Scientist: How can a binder grip an exposed strand, where backbone groups need hydrogen-bond partners and greasy side chains lie among charged ones? Our target is the abnormal cell migration protein 18-like fibronectin type I domain-containing protein of Ancylostoma caninum.

The target sequence, possibly a single domain, is MVAPSVFRSEVKSVKDQPSITCVSKGVVYHPEETWISENKFTKKCTPDGSVIILNCLMDDKTTINVNTELKLGRNTYKCYRNKAEGRVYFEVVSE

The starting minibinder is GYRFRLMQVESNDSKSTMRLTIFRLKGASGKGLNFTKDERRIAIEFLRSLLKGEEDGIPVQFQVKDEDDPDKVETYSIEEAKELKRELLRQ

Predicted complex (target, then binder):
Amino acid sequence: MVAPSVFRSEVKSVKDQPSITCVSKGVVYHPEETWISENKFTKKCTPDGSVIILNCLMDDKTTINVNTELKLGRNTYKCYRNKAEGRVYFEVVSE
Amino acid sequence: GYRFRLMQVESNDSKSTMRLTIFRLKGASGKGLNFTKDERRIAIEFLRSLLKGEEDGIPVQFQVKDEDDPDKVETYSIEEAKELKRELLRQ
Repeated sequence: MVAPSVFRSEVKSVKDQPSITCVSKGVVYHPEETWISENKFTKKCTPDGSVIILNCLMDDKTTINVNTELKLGRNTYKCYRNKAEGRVYFEVVSE
Repeated sequence: GYRFRLMQVESNDSKSTMRLTIFRLKGASGKGLNFTKDERRIAIEFLRSLLKGEEDGIPVQFQVKDEDDPDKVETYSIEEAKELKRELLRQ
């Protein structure tokens, strides 16, 4: 845990910088940077400060692009976005 | 038979969640989990993955459904998921 700043009045006298960043789990990212979230998703900070999910990841780091699937042996791996929710699902099915 | 489905779901600014669903297919409906030897191996693999997610702090859920009656959902606790894995490994 990082201790809070004790000099907030000095920070208030500095004008806000018009820089665009993304913050994820306490880490600052700049536009076009990518990172892996929860070992399963590649995320990207876009130029407008939003975060998008580019793909799902298998354990061996094979990518499965959003809205695609891959069948390997008995397993089907699906990476898809639910349009109503905006969330991305990584699904493994075996039958 | 059975179908096994493990989902992990994420949005921009929320934590992942995970759900394992075991679907009883035609012929297995109505009672318990009675796996063949091959189905037991698959079940153990999926349970390991779910429980690894729980160890990593991901909220997890374990459900069993009959494919032909999807409105009825049997929800299992994490402790019940751990006990099931132990039982399957003992066989």

Colleague: Every structure and binding effect here is computed, not measured. Swaps are always in the binder, and each candidate builds on the running best.

Scientist: What comes of methionine 7 to arginine with valine 9 to serine, in the first strand?

Colleague: Predicted affinity increases, making this the running best. Both positions still lie against target Tyr89. Arg7 also reaches the target's oppositely charged Glu91, and Ser9 hydrogen-bonds to target Arg87, which valine only touched. Polar partners seem to suit this stretch, though neither swap is isolated.

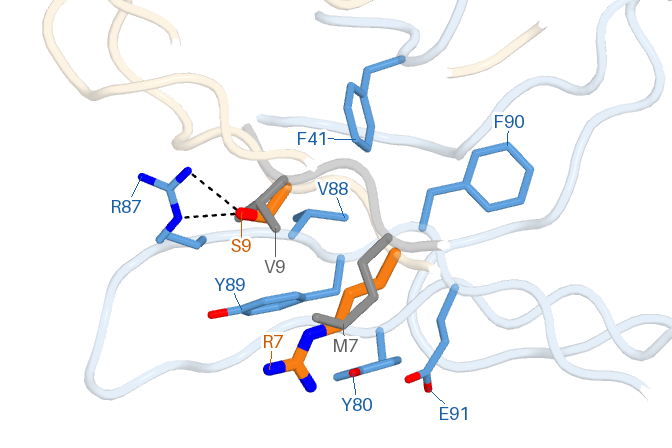
Methionine 7 to arginine and valine 9 to serine near Arg87, Tyr89 and Glu91, with old side chains gray, new ones orange and target residues blue. In every panel, a dashed line is a polar contact in that particular model; the text counts only contacts that most of the models share.

Scientist: And asparagine 12 to alanine with serine 49 to lysine?

Colleague: Predicted affinity holds level. Loop residue 12 trades a backbone bond with target Gly86 for one with Lys43. In the helix, Lys49 gives up target Glu38 and Lys40 for a salt bridge to Asp59. These exchanges may cancel.

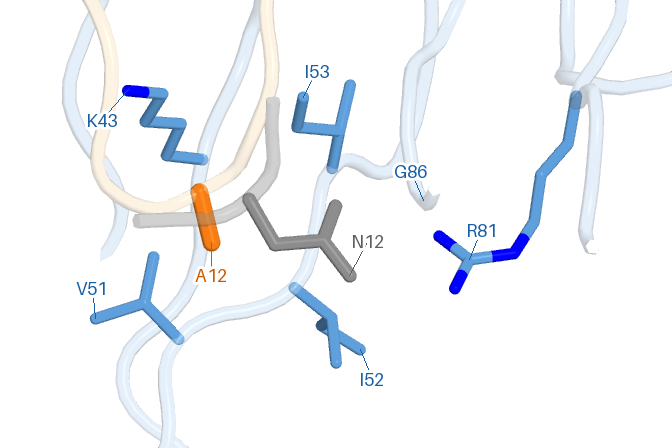
Asparagine 12 to alanine near target Lys43, Val51 and Gly86.

Scientist: What about asparagine 12 to serine with threonine 17 to serine?

Colleague: Binding is about as likely, by the model. Ser12 keeps the backbone bond to target Gly86 and adds another through its hydroxyl, while Ser17, in the second strand, adds one to target Arg87. Competition from water may make these worth little.

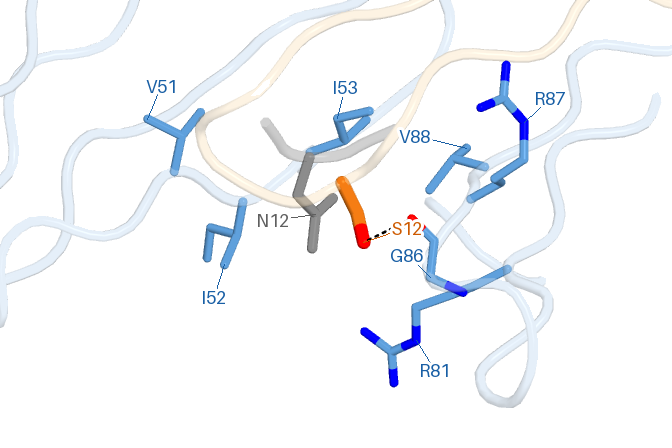
Asparagine 12 to serine near target Ile53 and Gly86.

Scientist: In the helix, phenylalanine 46 to leucine with serine 49 to tyrosine?

Colleague: Predicted affinity decreases. Phe46 rests against target Lys40, Phe90 and Val92, whereas leucine finds no lasting partner. Tyr49 moves to target Asp59. Losing the broad ring at 46 is a plausible cause.

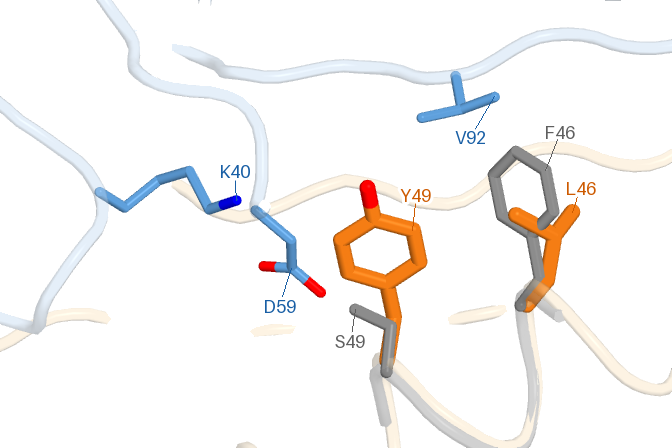
Phenylalanine 46 to leucine and serine 49 to tyrosine near target Lys40, Asp59 and Val92, with the old binder overlaid on the new pose.

Scientist: Methionine 18 to leucine with aspartate 56 to serine?

Colleague: Predicted affinity is essentially unchanged. Leucine touches target Glu38 as methionine does. Helix residue 56 loses its salt bridge to target Lys25 but also its repulsion from Glu38, perhaps an even trade.

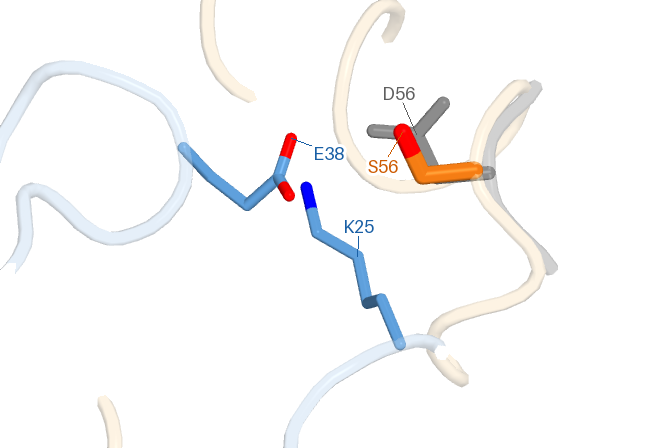
Aspartate 56 to serine near target Lys25 and Glu38.

Scientist: How does aspartate 38 to glutamate fare with phenylalanine 46 to histidine?

Colleague: The model finds binding about equally likely. The binder's longer Glu38 replaces a hydrogen bond to target Asn75 with a salt bridge to Arg74. His46 loses phenylalanine's packing but hydrogen-bonds to target Ser94, so polar gains may compensate.

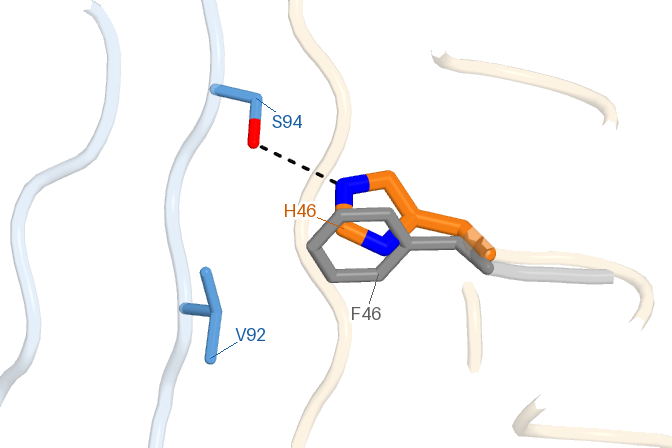
Phenylalanine 46 to histidine near target Val92 and Ser94, with the old binder overlaid on the new pose.

Scientist: Arginine 3 to lysine with isoleucine 58 to valine?

Colleague: Predicted affinity stays similar. Lys3 loses a backbone bond to target Ser94 but keeps a positive charge beside Glu95. The shorter loop residue Val58 only grazes target Glu38, apparently at little cost.

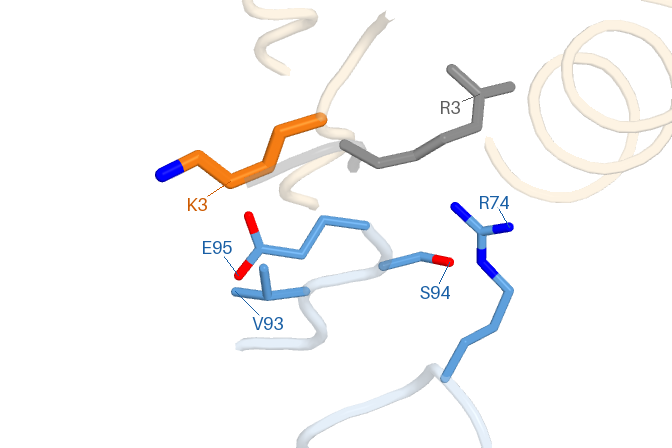
Arginine 3 to lysine near target Val93, Ser94 and Glu95.

Scientist: What follows from methionine 18 to asparagine with isoleucine 42 to tyrosine?

Colleague: This candidate is less likely to bind, by the model. Asn18 lets go of target Glu38, and helix residue 42 leaves target Val92 for Arg74. Either loss of packing could be responsible.

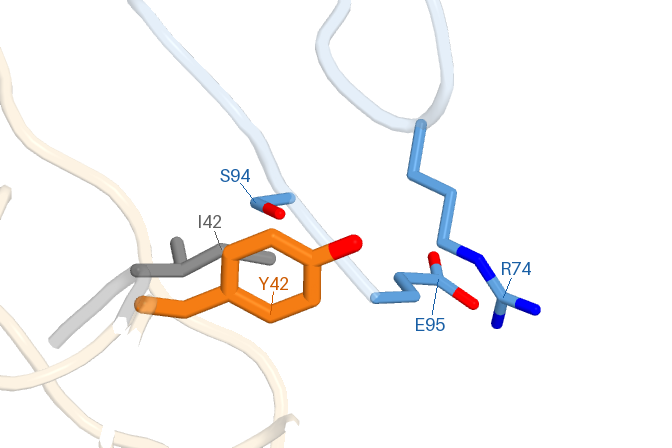
Isoleucine 42 to tyrosine near target Arg74, with the old binder overlaid on the new pose.

Scientist: Aspartate 13 to histidine with glutamate 39 to alanine?

Colleague: Predicted affinity decreases. Loop residue 13 has no stable target contact in either form, and helix residue 39 loses only a glancing touch on target Ser94. Both swaps remove negative charge, but their contacts don't explain the result.

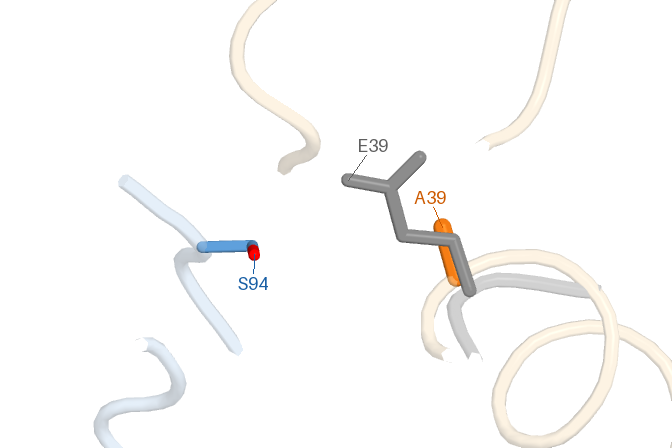
Glutamate 39 to alanine near target Ser94.

Scientist: And glutamate 10 to aspartate with isoleucine 42 to leucine?

Colleague: Little changes in predicted affinity. The shorter Asp10 loses a hydrogen bond to target Ser37 but retains the Lys43 salt bridge and Val88 backbone pairing, which may matter more. Residue 42 shifts from target Val92 to Tyr77.

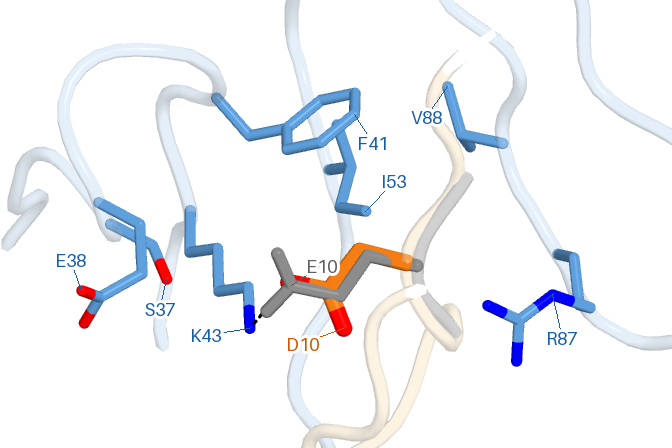
Glutamate 10 to aspartate near target Ser37, Lys43 and Val88.

Scientist: Glutamine 8 to phenylalanine with serine 49 to tyrosine?

Colleague: Modelled binding is about as likely as before. Phe8 keeps its backbone bond to target Phe90 and adds packing against Lys40 and Phe41, while Tyr49 hydrogen-bonds to target Asp59. Losses elsewhere, including binder Leu6's packing, may offset these gains.

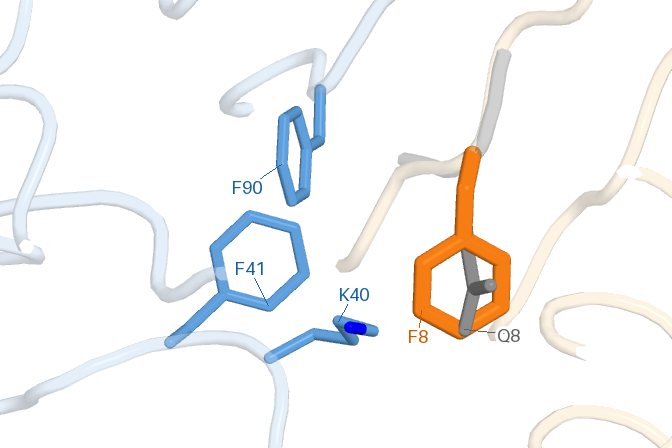
Glutamine 8 to phenylalanine near target Lys40, Phe41 and Phe90.

Scientist: In the first strand, phenylalanine 4 to leucine with leucine 6 to methionine?

Colleague: Binding becomes less likely, by the model. Phe4 and Leu6 make backbone bonds to target Ser94 and Val92, while their replacements merely brush the target. Side-chain shape may help hold the strands together.

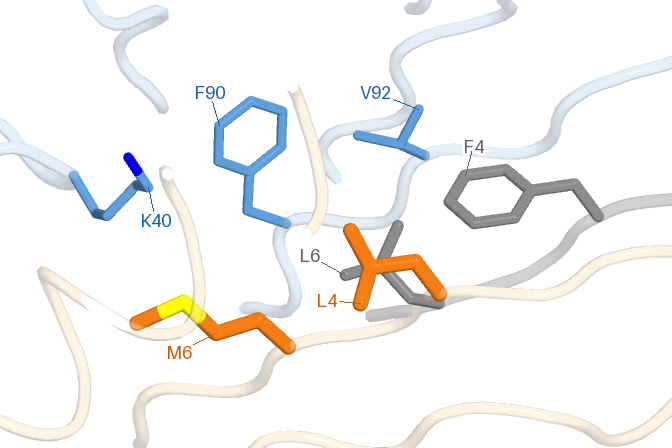
Phenylalanine 4 to leucine and leucine 6 to methionine near target Phe90 and Val92, with the old binder overlaid on the new pose.

Scientist: Threonine 17 to serine with serine 49 to alanine?

Colleague: Predicted affinity holds steady. Ser17 gains a hydrogen bond to target Arg87. Ala49 still touches target Lys40 but lacks the hydroxyl that bonded to the target's Glu38 backbone, a link that seems dispensable here.

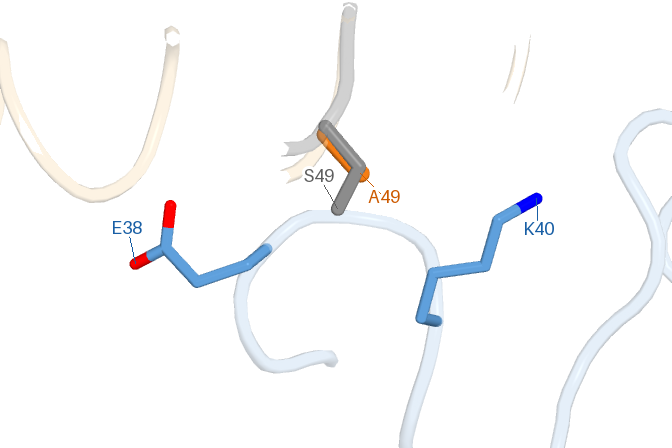
Serine 49 to alanine near target Glu38 and Lys40.

Scientist: What about arginine 5 to histidine with aspartate 13 to leucine?

Colleague: Predicted affinity decreases. The mostly neutral histidine turns a salt bridge with target Glu91 into a hydrogen bond and packing. Leu13 stays clear of the target, yet both candidates lacking Asp13 fare worse, so position 5 may not be the whole explanation.

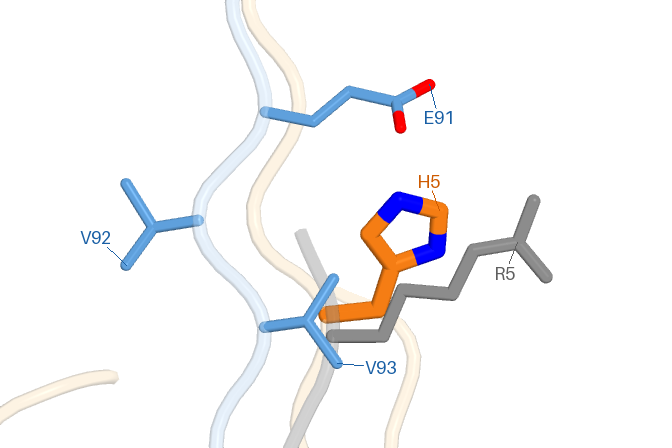
Arginine 5 to histidine near target Glu91 and Val93.

Scientist: Leucine 6 to glutamine with serine 9 to alanine?

Colleague: This candidate is far less likely to bind, by the model. No reliable placement emerges, so its contacts are unknown. It removes a hydrophobic partner for target Val92 and a hydroxyl that bonds to Arg87, and either might unsettle the strand pairing.

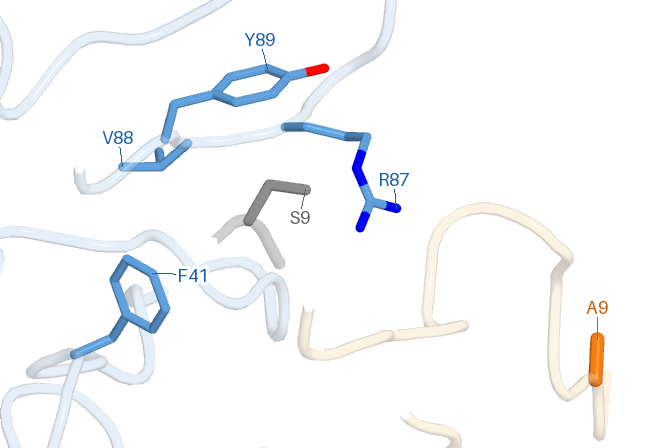
Serine 9 to alanine near target Arg87 and Tyr89, with the variant overlaid on the earlier design's pose.

Scientist: Tyrosine 2 to arginine with serine 16 to lysine?

Colleague: Predicted affinity decreases sharply. Strand residue 2 still touches target Val93 but loses its hydrogen bond to Lys78, and loop residue 16 loses its bond to target Arg87. Both former partners are positive, so the added positive charges may be repelled.

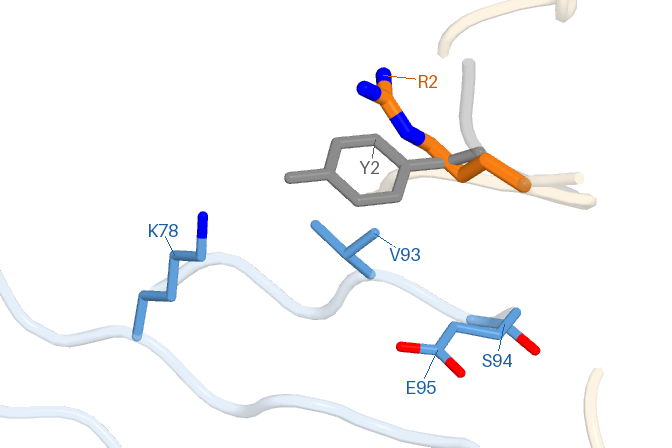
Tyrosine 2 to arginine near target Lys78 and Val93.

Scientist: In the loop, asparagine 12 to alanine with lysine 15 to glutamate?

Colleague: Predicted affinity increases, and this becomes the running best. Ala12 again trades target Gly86 for a backbone bond to Lys43. Lys15 has no regular partner, whereas Glu15 lies against the target's positive Lys25, despite Glu38 nearby. Ala12 brought no gain alongside Lys49, which points toward Glu15 without isolating it.

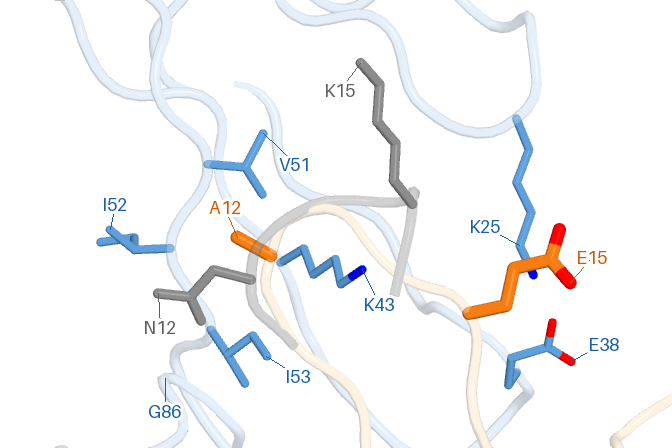
Asparagine 12 to alanine and lysine 15 to glutamate near target Lys25, Glu38, Lys43 and Val51.

Scientist: From there, tyrosine 2 to glycine with leucine 6 to alanine?

Colleague: Binding is much less likely, by the model. Residue 2 only skims the target either way, and Ala6 keeps its backbone bond to target Val92. But the binder shifts, and its Arg3 and Arg7 lose salt bridges while Arg5 gains one. The larger side chains may brace the strand.

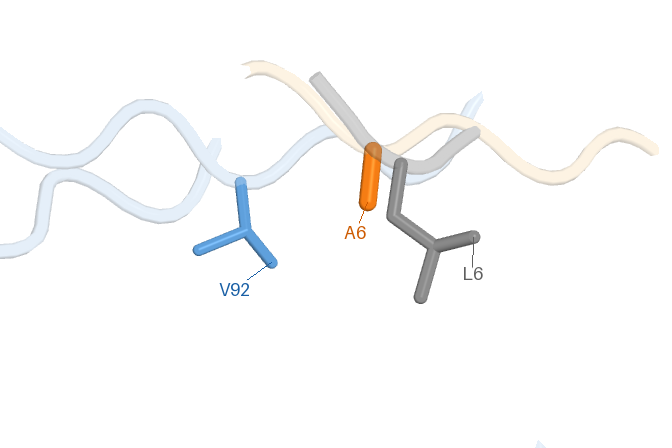
Leucine 6 to alanine near target Val92.

Scientist: Arginine 3 to serine with phenylalanine 46 to leucine?

Colleague: Predicted affinity decreases. Ser3 cannot keep the salt bridge to target Glu95, and Leu46 loses most of the ring's contact with target Val92 and Ser94. Both losses may contribute.

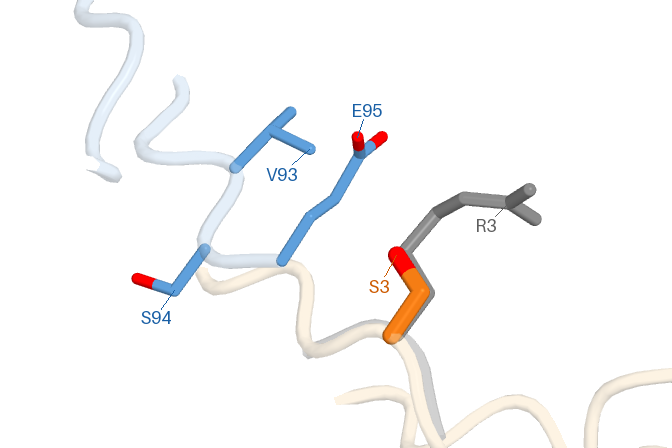
Arginine 3 to serine near target Val93, Ser94 and Glu95.

Scientist: Which design is best overall?

Colleague: The one combining methionine 7 to arginine, valine 9 to serine, asparagine 12 to alanine and lysine 15 to glutamate. Its predicted affinity exceeds the starting design's, and its interface is confidently modelled.

Its sequence is GYRFRLRQSESADSESTMRLTIFRLKGASGKGLNFTKDERRIAIEFLRSLLKGEEDGIPVQFQVKDEDDPDKVETYSIEEAKELKRELLRQ

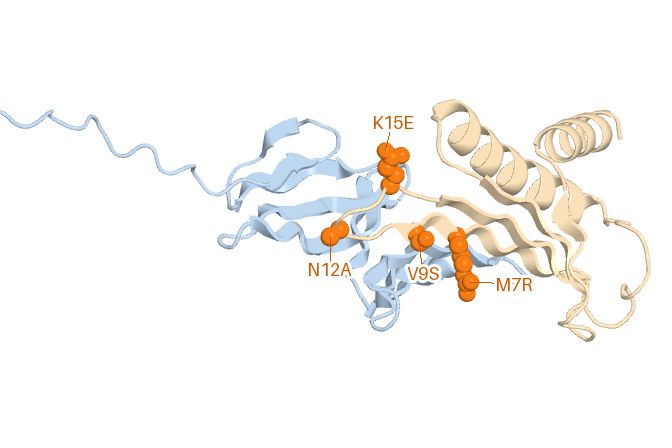
The final complex, with the target pale blue, the binder pale orange and the changed side chains as orange spheres.

Scientist: So what does this target want from a binder?

Colleague: The predictions favor a strand whose residues 4, 6, 8 and 10 pair with the backbone of target Ser94, Val92, Phe90 and Val88. Along it, they favor positive side chains at 3, 5 and 7 toward target Glu95 and Glu91, serine at 9 for target Arg87, and an acid at 10 for target Lys43. They also favor keeping binder Phe4, Leu6 and a ring at 46, and combining a small residue at 12 with an acid at 15.

Because the swaps come in pairs, the cautions are inferences: avoid replacing binder Tyr2, Leu6 or Asp13, putting leucine at 46, or adding positive charge at 2 and 16. Extra hydrogen bonds or packing at 8, 12, 17 and 49 need not raise predicted affinity.